Scientist: The target is an HeH/LEM domain-containing protein from an unclassified Hydrogenophaga: MNRLIPLVAVLITRDAMTILPRDLPEHELPIAQAVFGEDNVEVKGPVDGETVKLDVTQEADRLAGKYGADALEKAYGTNFKGAITKACGSLGELAPDDGDETPSKPLAEMTKAELVAHAEAEGIAIDPDASKAKILEAIRAAA

The starting nanobody, numbered sequentially rather than by an antibody scheme, is: EVQLVESGGGLVQAGGSLRLSCVASGIDVEDAYLAWYRQPPGNERDWVATIFVPFSIYADSVKGRFTVSRDNAKNTLYLQMNSLEPEDTATYYCWDQRNKIWGQGTLVTVSS

The predicted pose of the binder on its target:
């Protein structure tokens, strides 16, 4: 099951001389805080319009590989696999069907058909017979 | 249909406290991805806090002074604001990130 998870911008102080800017999936933030210390993870805020596609069934394993199971347990408790799955369901939308491009694709890279579908999904009035350029202009003007 | 209705705004003196409410319909606050934003007069809308199960995260400017919470029985998100400063003067909005729905906002004015 794939979910589109919002990103949060952080600054991580790894050691005395190293500060790393990162965009983390929001459910990952408590784990990073458990590893680095809450004072060493500065939350800058949501990254507008940015998501990452994650397989929720594999997410606990990915995070355990990145941070270690002890960090996951510290942040999410002894049933961290279930808790991470619940957090991902709260945060993210189901990903589109396999036959379609993901919604995170920039508008300029979309085909005309994708732009029409995007406009219909967002409730934006457009002329589907207009050129791609005119449809894109209409979507951007409505945003 | 998702709707968010904020209330609890008003005039308060600096150093005071105020609790904002965001009543939701069409979603369950228990499982929702909700946030508070604020727009100071004549300025851009700024992120304040986000709540998701089981965590809350805050902008540095409000950390330690503001607390988000929820009441699942009333389907309501709260923003408890303590130690208010004139710089906290803004219209406060509830935001549902998943459904892309804003509330209409509630005005908070902090006087010195």
């Amino acid at each position: 099951m794939n979910r589109l998870i919002p990103l949060v911008a952080v600054l991580i102080t790894r050691d005395a001389m190293t500060i790393l800017p990162r965009d983390l999936p929001e459910h990952e933030l408590p784990i990073a805080q458990a590893v680095f210390g809450e004072d060493n993870v500065e939350v800058k805020g949501p990254v507008d319009g940015e998501t990452v596609k994650l397989d929720v069934t594999q997410e606990a394993d990915r995070l355990a590989g990145k941070y270690g199971a002890d960090a996951l347990e510290k942040a999410y408790g002894t049933n961290f696999k279930g808790a991470i799955t619940k957090a991902c369901g709260s945060l993210g939308e189901l990903a589109p069907d396999d036959g379609d491009e993901t919604p995170s694709k920039p508008l300029a890279e979309m085909t005309k058909a994708e732009l029409v579908a995007h406009a219909e999904a967002e409730g934006i009035a457009i002329d589907p017979d207009a050129s791609k350029a005119k449809i894109l202009e209409a979507i951007r003007a409505a945003a | 249909e998702v709707q968010l209705v904020e209330s609890g705004g008003g005039l308060v003196q600096a150093g005071g406290s105020l609790r904002l409410s965001c009543v939701a319909s069409g979603i369950d606050v228990e499982d929702a991805y909700l946030a508070w934003y604020r727009q100071p007069p004549g300025n851009e809308r700024d992120w304040v806090a986000t709540i998701f199960v089981p965590f809350s995260i805050y902008a540095d400017s409000v950390k330690g002074r503001f607390t988000v919470s929820r009441d699942n029985a009333k389907n309501t998100l709260y923003l408890q604001m303590n130690s208010l400063e004139p710089e906290d003067t803004a219209t406060y909005y509830c935001w549902d990130q998943r459904n892309k729905i804003w509330g209409q906002g509630t005005l908070v004015t902090v006087s010195s």

Colleague: All the structures and outcomes here are computed predictions, not measurements.

Scientist: Give me a call on binder Tyr33 to Phe, in CDR1: keep, cut, or indifferent?

Colleague: Cut; predicted binding worsens. Tyr33 rests against target Pro6, Glu26 and Leu91 and hydrogen-bonds to Glu26. The Phe variant cannot be placed reliably on the target. One inference is that a bulky ring fits poorly here without a hydroxyl to satisfy the neighboring carboxylate.

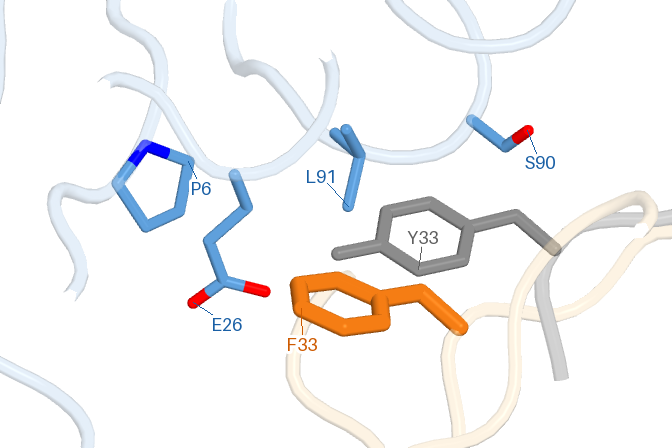
Binder Tyr33 to Phe, with the old side chain gray, the new one orange, and target Pro6, Glu26, Ser90 and Leu91 blue. In every panel, a dashed line is a polar contact in that particular model; the discussion ignores those that don't recur across predictions.

Scientist: Say whether binder Tyr33 to Ser raises predicted binding.

Colleague: It does, and this becomes the best design so far. Of the old contacts, Ser33 keeps only target Leu91, but binder Gln97 now hydrogen-bonds to target Glu26, and binder Arg98 meets target Gly92. Removing the ring may give CDR3 room to settle against the target.

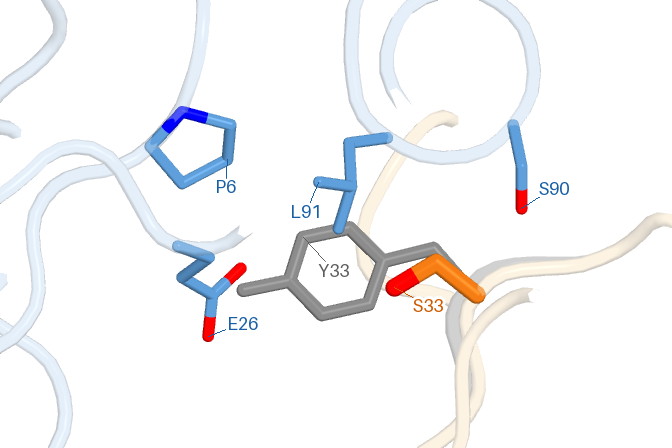
Binder Tyr33 to Ser, near target Pro6, Glu26, Ser90 and Leu91.

Scientist: Could you say whether binder Ser33 to Arg, together with Ile57 to Val in CDR2, is favorable?

Colleague: No, it is predicted to be unfavorable, so both are dropped. Ser33 touches target Leu91 and Ile57 touches target Leu29, but the variant has no dependable pose to compare. Arg may crowd the site, or the shorter Val may lose hydrophobic contact; the two effects can't be separated.

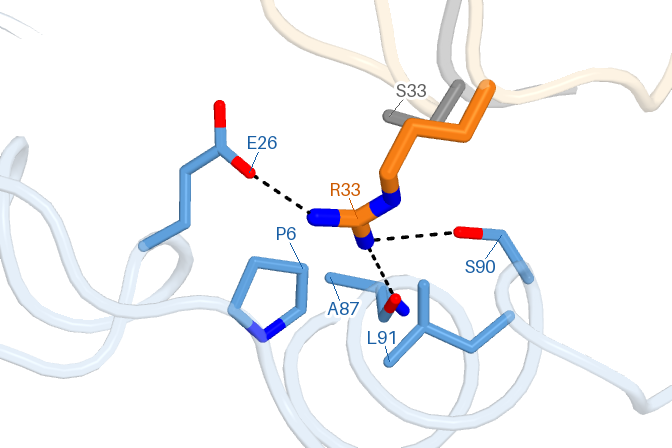
Binder Ser33 to Arg, with target Pro6, Glu26, Ala87, Ser90 and Leu91.

Scientist: What's the verdict on binder Ser33 to Leu plus Val53 to Tyr, in CDR2?

Colleague: Unfavorable: weaker predicted binding, and neither stays. Position 33 still touches target Leu91, and position 53 target Lys86. Binder Ile57 and Asp60 gain contacts, but hydrogen bonds disappear between the binder's Asp31 and Ala32 backbone and target Ser90, and between binder Gln97 and target Glu26. Extra bulk at either position may shift the loops.

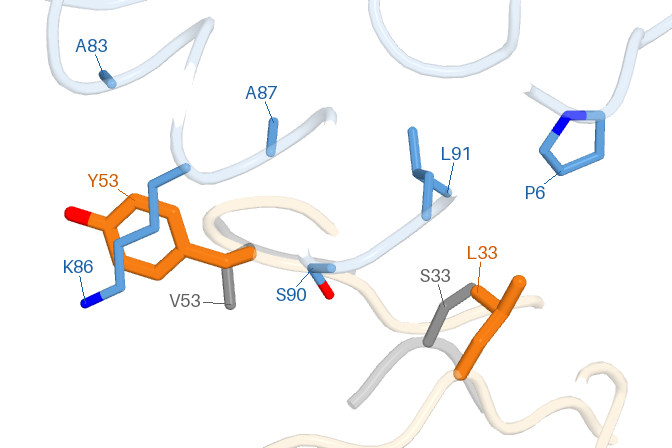
Binder Ser33 to Leu and Val53 to Tyr, with target residues including Lys86, Ser90 and Leu91.

Scientist: Keep, cut, or indifferent on binder Arg98 to Ile, in CDR3?

Colleague: Indifferent; predicted binding is flat, so Arg98 remains. It hydrogen-bonds to the backbone of target Gly89 and touches Gly92, but sits near the target's similarly charged Arg3. Ile loses both the bond and the repulsion and lies against target Gly92 and Glu93, while binder Asp60 gains a bond to the backbone of target Val43. These changes may cancel.

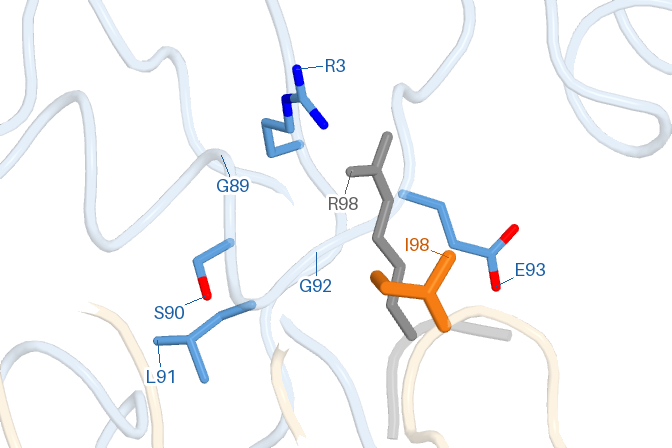
Binder Arg98 to Ile, beside target Arg3 and Gly89 through Glu93.

Scientist: Does binder Phe55 to His, in CDR2, raise predicted binding?

Colleague: It does, and His55 joins Ser33 in the best design so far. Like Phe, His lies against target Pro30 and Tyr76, but its polar ring also hydrogen-bonds to the backbone of target Ala75. That suggests this spot welcomes some polarity. The bond from binder Asp60 to target Val43 appears too, though it also occurs in variants that bring no gain.

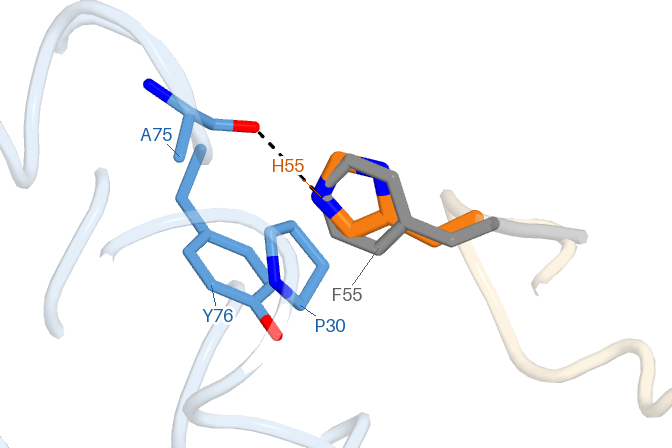
Binder Phe55 to His, with target Pro30, Ala75 and Tyr76.

Scientist: Is binder Val53 to Asn a favorable mutation?

Colleague: It is predicted to be neutral, and Val53 stays. Val leans on target Lys86, whereas Asn only grazes Lys86, Ala87 and Ser90. Since loosening that contact costs nothing evident, this side chain probably contributes little.

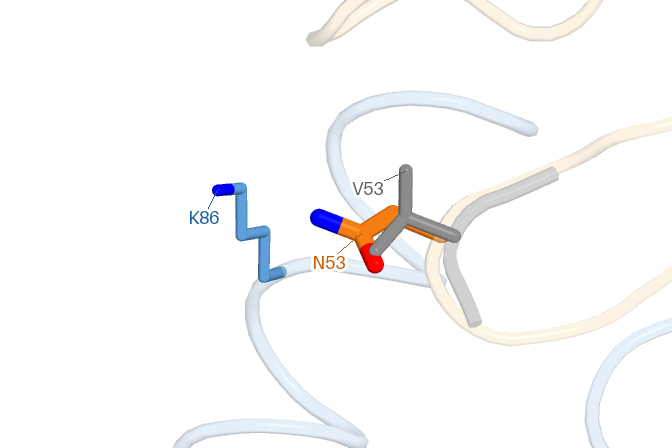
Binder Val53 to Asn, beside target Lys86.

Scientist: What's the verdict on binder Arg98 to Ser?

Colleague: Indifferent: no real change in predicted binding, so it isn't adopted. Ser hydrogen-bonds to the backbone of target Ser90, replacing Arg's contacts with Gly89 and Gly92 and removing the charge near Arg3. Elsewhere, binder Lys63 forms a salt bridge with target Glu38, without any net benefit.

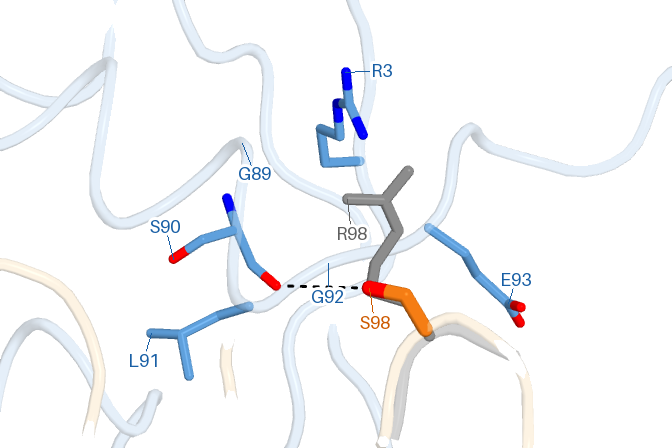
Binder Arg98 to Ser, near target Arg3 and Gly89 through Glu93.

Scientist: Give me a call on binder Arg98 to Ala.

Colleague: Indifferent; computed binding is flat, and Arg98 is retained. Ala gives up Arg's contacts and merely brushes target Ser90. With Ile, Ser and Ala all matching Arg, this position seems to add little overall.

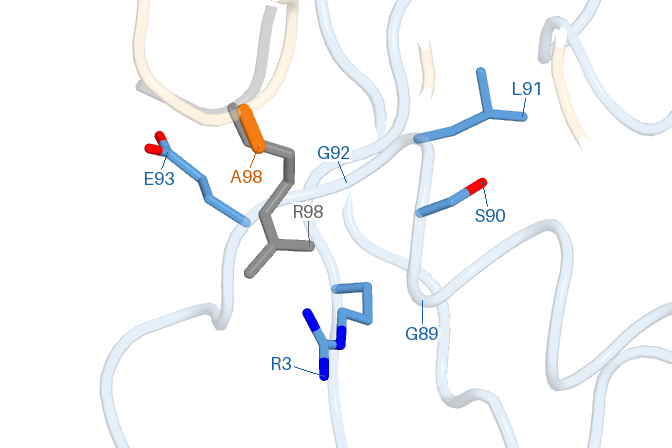
Binder Arg98 to Ala, with target Arg3 and Gly89 through Glu93.

Scientist: Say whether binder Phe52 to Pro, in CDR2, raises predicted binding.

Colleague: It doesn't; it lowers it sharply, so Phe52 stays. The ring nestles among target Glu26, His27, Pro30, Ala87 and Leu91, bridging two helical stretches. With Pro, no reliable arrangement of the complex emerges. Pro removes that broad surface and also constrains the backbone, and either could do the damage.

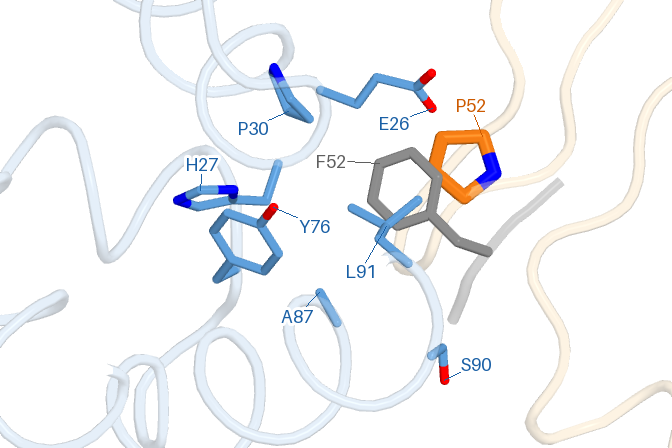
Binder Phe52 to Pro, with target residues including Glu26, His27, Pro30, Ala87 and Leu91.

Scientist: Could you say whether binder Phe52 to Leu is favorable?

Colleague: No, it is predicted to be strongly unfavorable and is discarded. Again the binder's placement is uncertain. Leu is hydrophobic and lacks Pro's backbone constraint, so its failure suggests that the site between the target helices needs the size and flat shape of an aromatic ring.

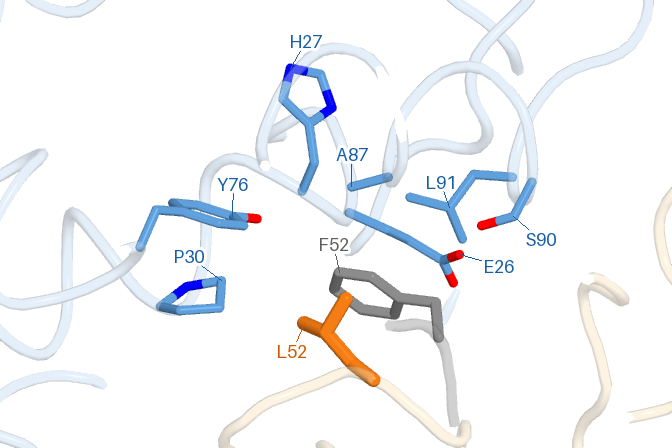
Binder Phe52 to Leu, laid onto the earlier design's pose, with target residues including Glu26, His27, Pro30, Ala87 and Leu91.

Scientist: What's the verdict on binder His55 to Asp?

Colleague: Indifferent: about the same predicted binding, so His55 remains. Asp keeps target Pro30 but loses Tyr76 and the bond to Ala75. Binder Phe52 also loses target Pro30, and binder Gln97 loses target Pro6. In exchange, the backbone of binder Val53 hydrogen-bonds to target Ala87 and Ser90. The loop may have more than one way to accommodate a polar residue here.

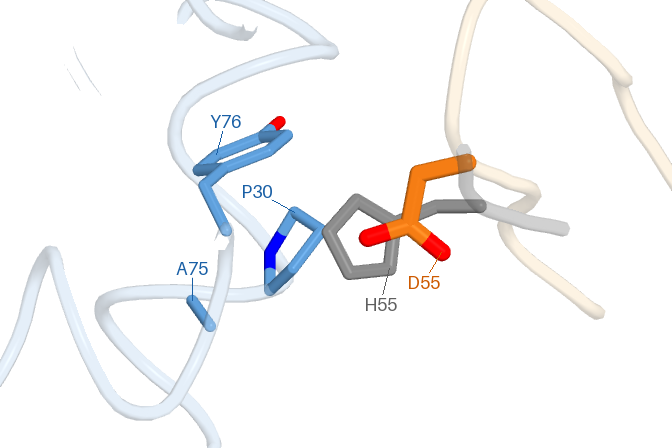
Binder His55 to Asp, near target Pro30, Ala75 and Tyr76.

Scientist: Keep, cut, or indifferent on binder Ser33 to Asn?

Colleague: Cut; modeled binding worsens. In the best design so far, Ser33 touches target Ser90 and Leu91. Asn still touches Leu91 and adds hydrogen bonds to the backbone of both, so the contacts don't explain the loss. Burying a larger polar group may cost more than those bonds return.

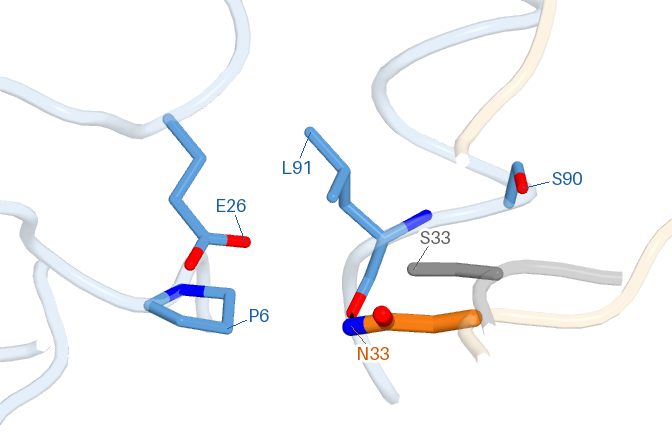
Binder Ser33 to Asn, with target Pro6, Glu26, Ser90 and Leu91.

Scientist: Do binder Gln97 to Arg and Lys100 to Met, both in CDR3, together raise predicted binding?

Colleague: They do, and both enter the best design so far. Arg97 rests on target Pro6 just as Gln does. Lys100 only skims target Glu93, and Met100 has no consistent partner. These contacts offer no clear reason for the gain, and neither mutation can take the credit alone.

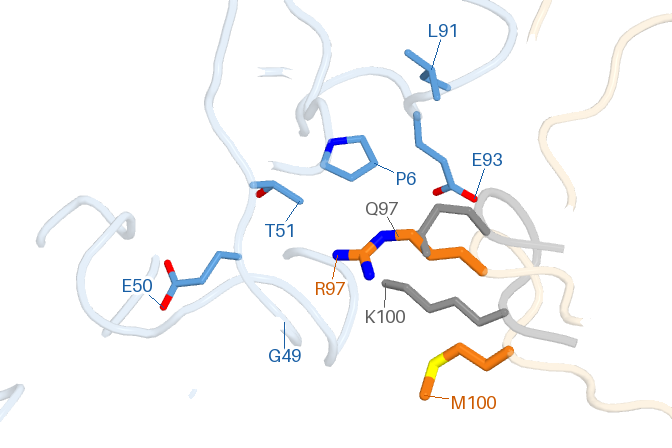
Binder Gln97 to Arg and Lys100 to Met, with target residues including Pro6, Leu91 and Glu93.

Scientist: Is binder Tyr58 to Trp, in CDR2, favorable?

Colleague: It is expected neither to help nor to harm, so Tyr58 stays. Either ring makes only glancing contact with target Val43, so the larger one probably has little extra target surface to cover.

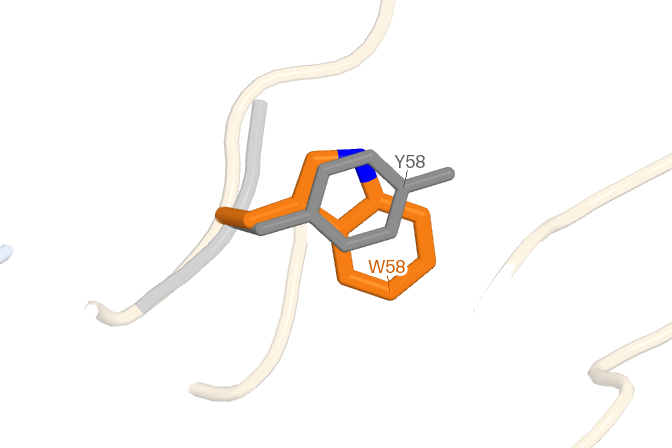
Binder Tyr58 to Trp, with no target residue close enough to be drawn.

Scientist: What's the verdict on binder Ser33 to Val?

Colleague: Favorable: stronger predicted binding, and it is kept. Ser33 at this stage touches only target Leu91, while Val meets both Ser90 and Leu91. Binder His55 gains packing against target Ala75, and binder Asp60 and Lys63 hydrogen-bond to the backbone of target Val43 and Glu38, respectively. Binder Asp31 and Ala32 lose their bonds to target Ser90, and binder Phe52 loses target Glu26. A compact hydrophobic group plausibly fills the space without crowding it.

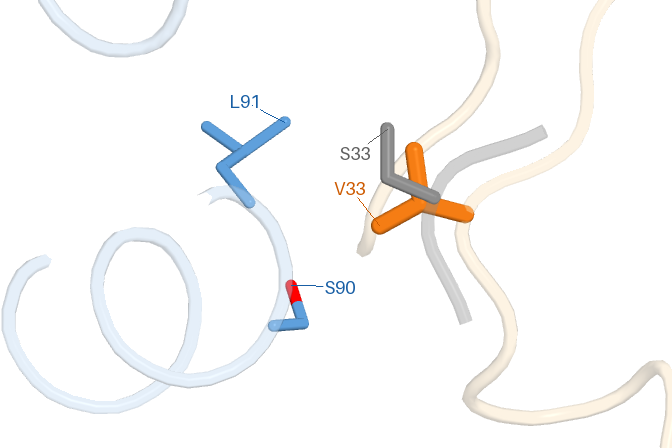
Binder Ser33 to Val, beside target Ser90 and Leu91.

Scientist: Which design is best overall?

Colleague: The one carrying Tyr33 to Val, Phe55 to His, Gln97 to Arg and Lys100 to Met. It is predicted to bind far better than the start, with a confidently modeled interface: EVQLVESGGGLVQAGGSLRLSCVASGIDVEDAVLAWYRQPPGNERDWVATIFVPHSIYADSVKGRFTVSRDNAKNTLYLQMNSLEPEDTATYYCWDRRNMIWGQGTLVTVSS

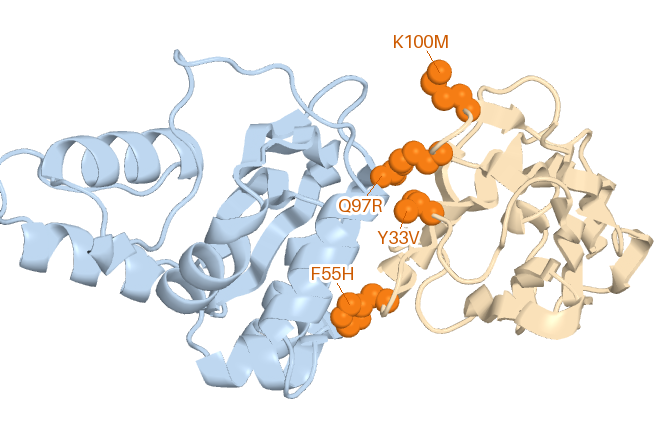
The final complex, with the target pale blue, the binder pale orange, and side chains that differ from the start as orange spheres.

Scientist: So what does this target want from a binder?

Colleague: The predictions favor Phe at binder position 52, against target His27, Ala87 and Leu91, and a small side chain at 33, preferably Val, against target Ser90 and Leu91. At binder position 55 they favor a polar residue: His combines packing with a bond to the backbone of target Ala75, and Asp does about as well. They also favor binder Arg97 and Met100 as a pair, and in the final model Arg97 forms a salt bridge with target Glu26.

Around that center, binder Asp31 pairs with target Lys86, and binder Ile57 touches target Glu26 and Leu29. In the framework, binder Trp47 covers target Val43, Gly45 and Pro46, while binder Asp60 and Lys63 bond to the target backbone. No variant isolates the value of these outer contacts.

Binder positions 53, 58 and 98 tolerate the single mutations tried, with no predicted gain. The predictions argue against replacing the ring of binder Phe52 with Pro or Leu, and against side chains larger than Val at 33, even when they offer extra hydrogen bonds.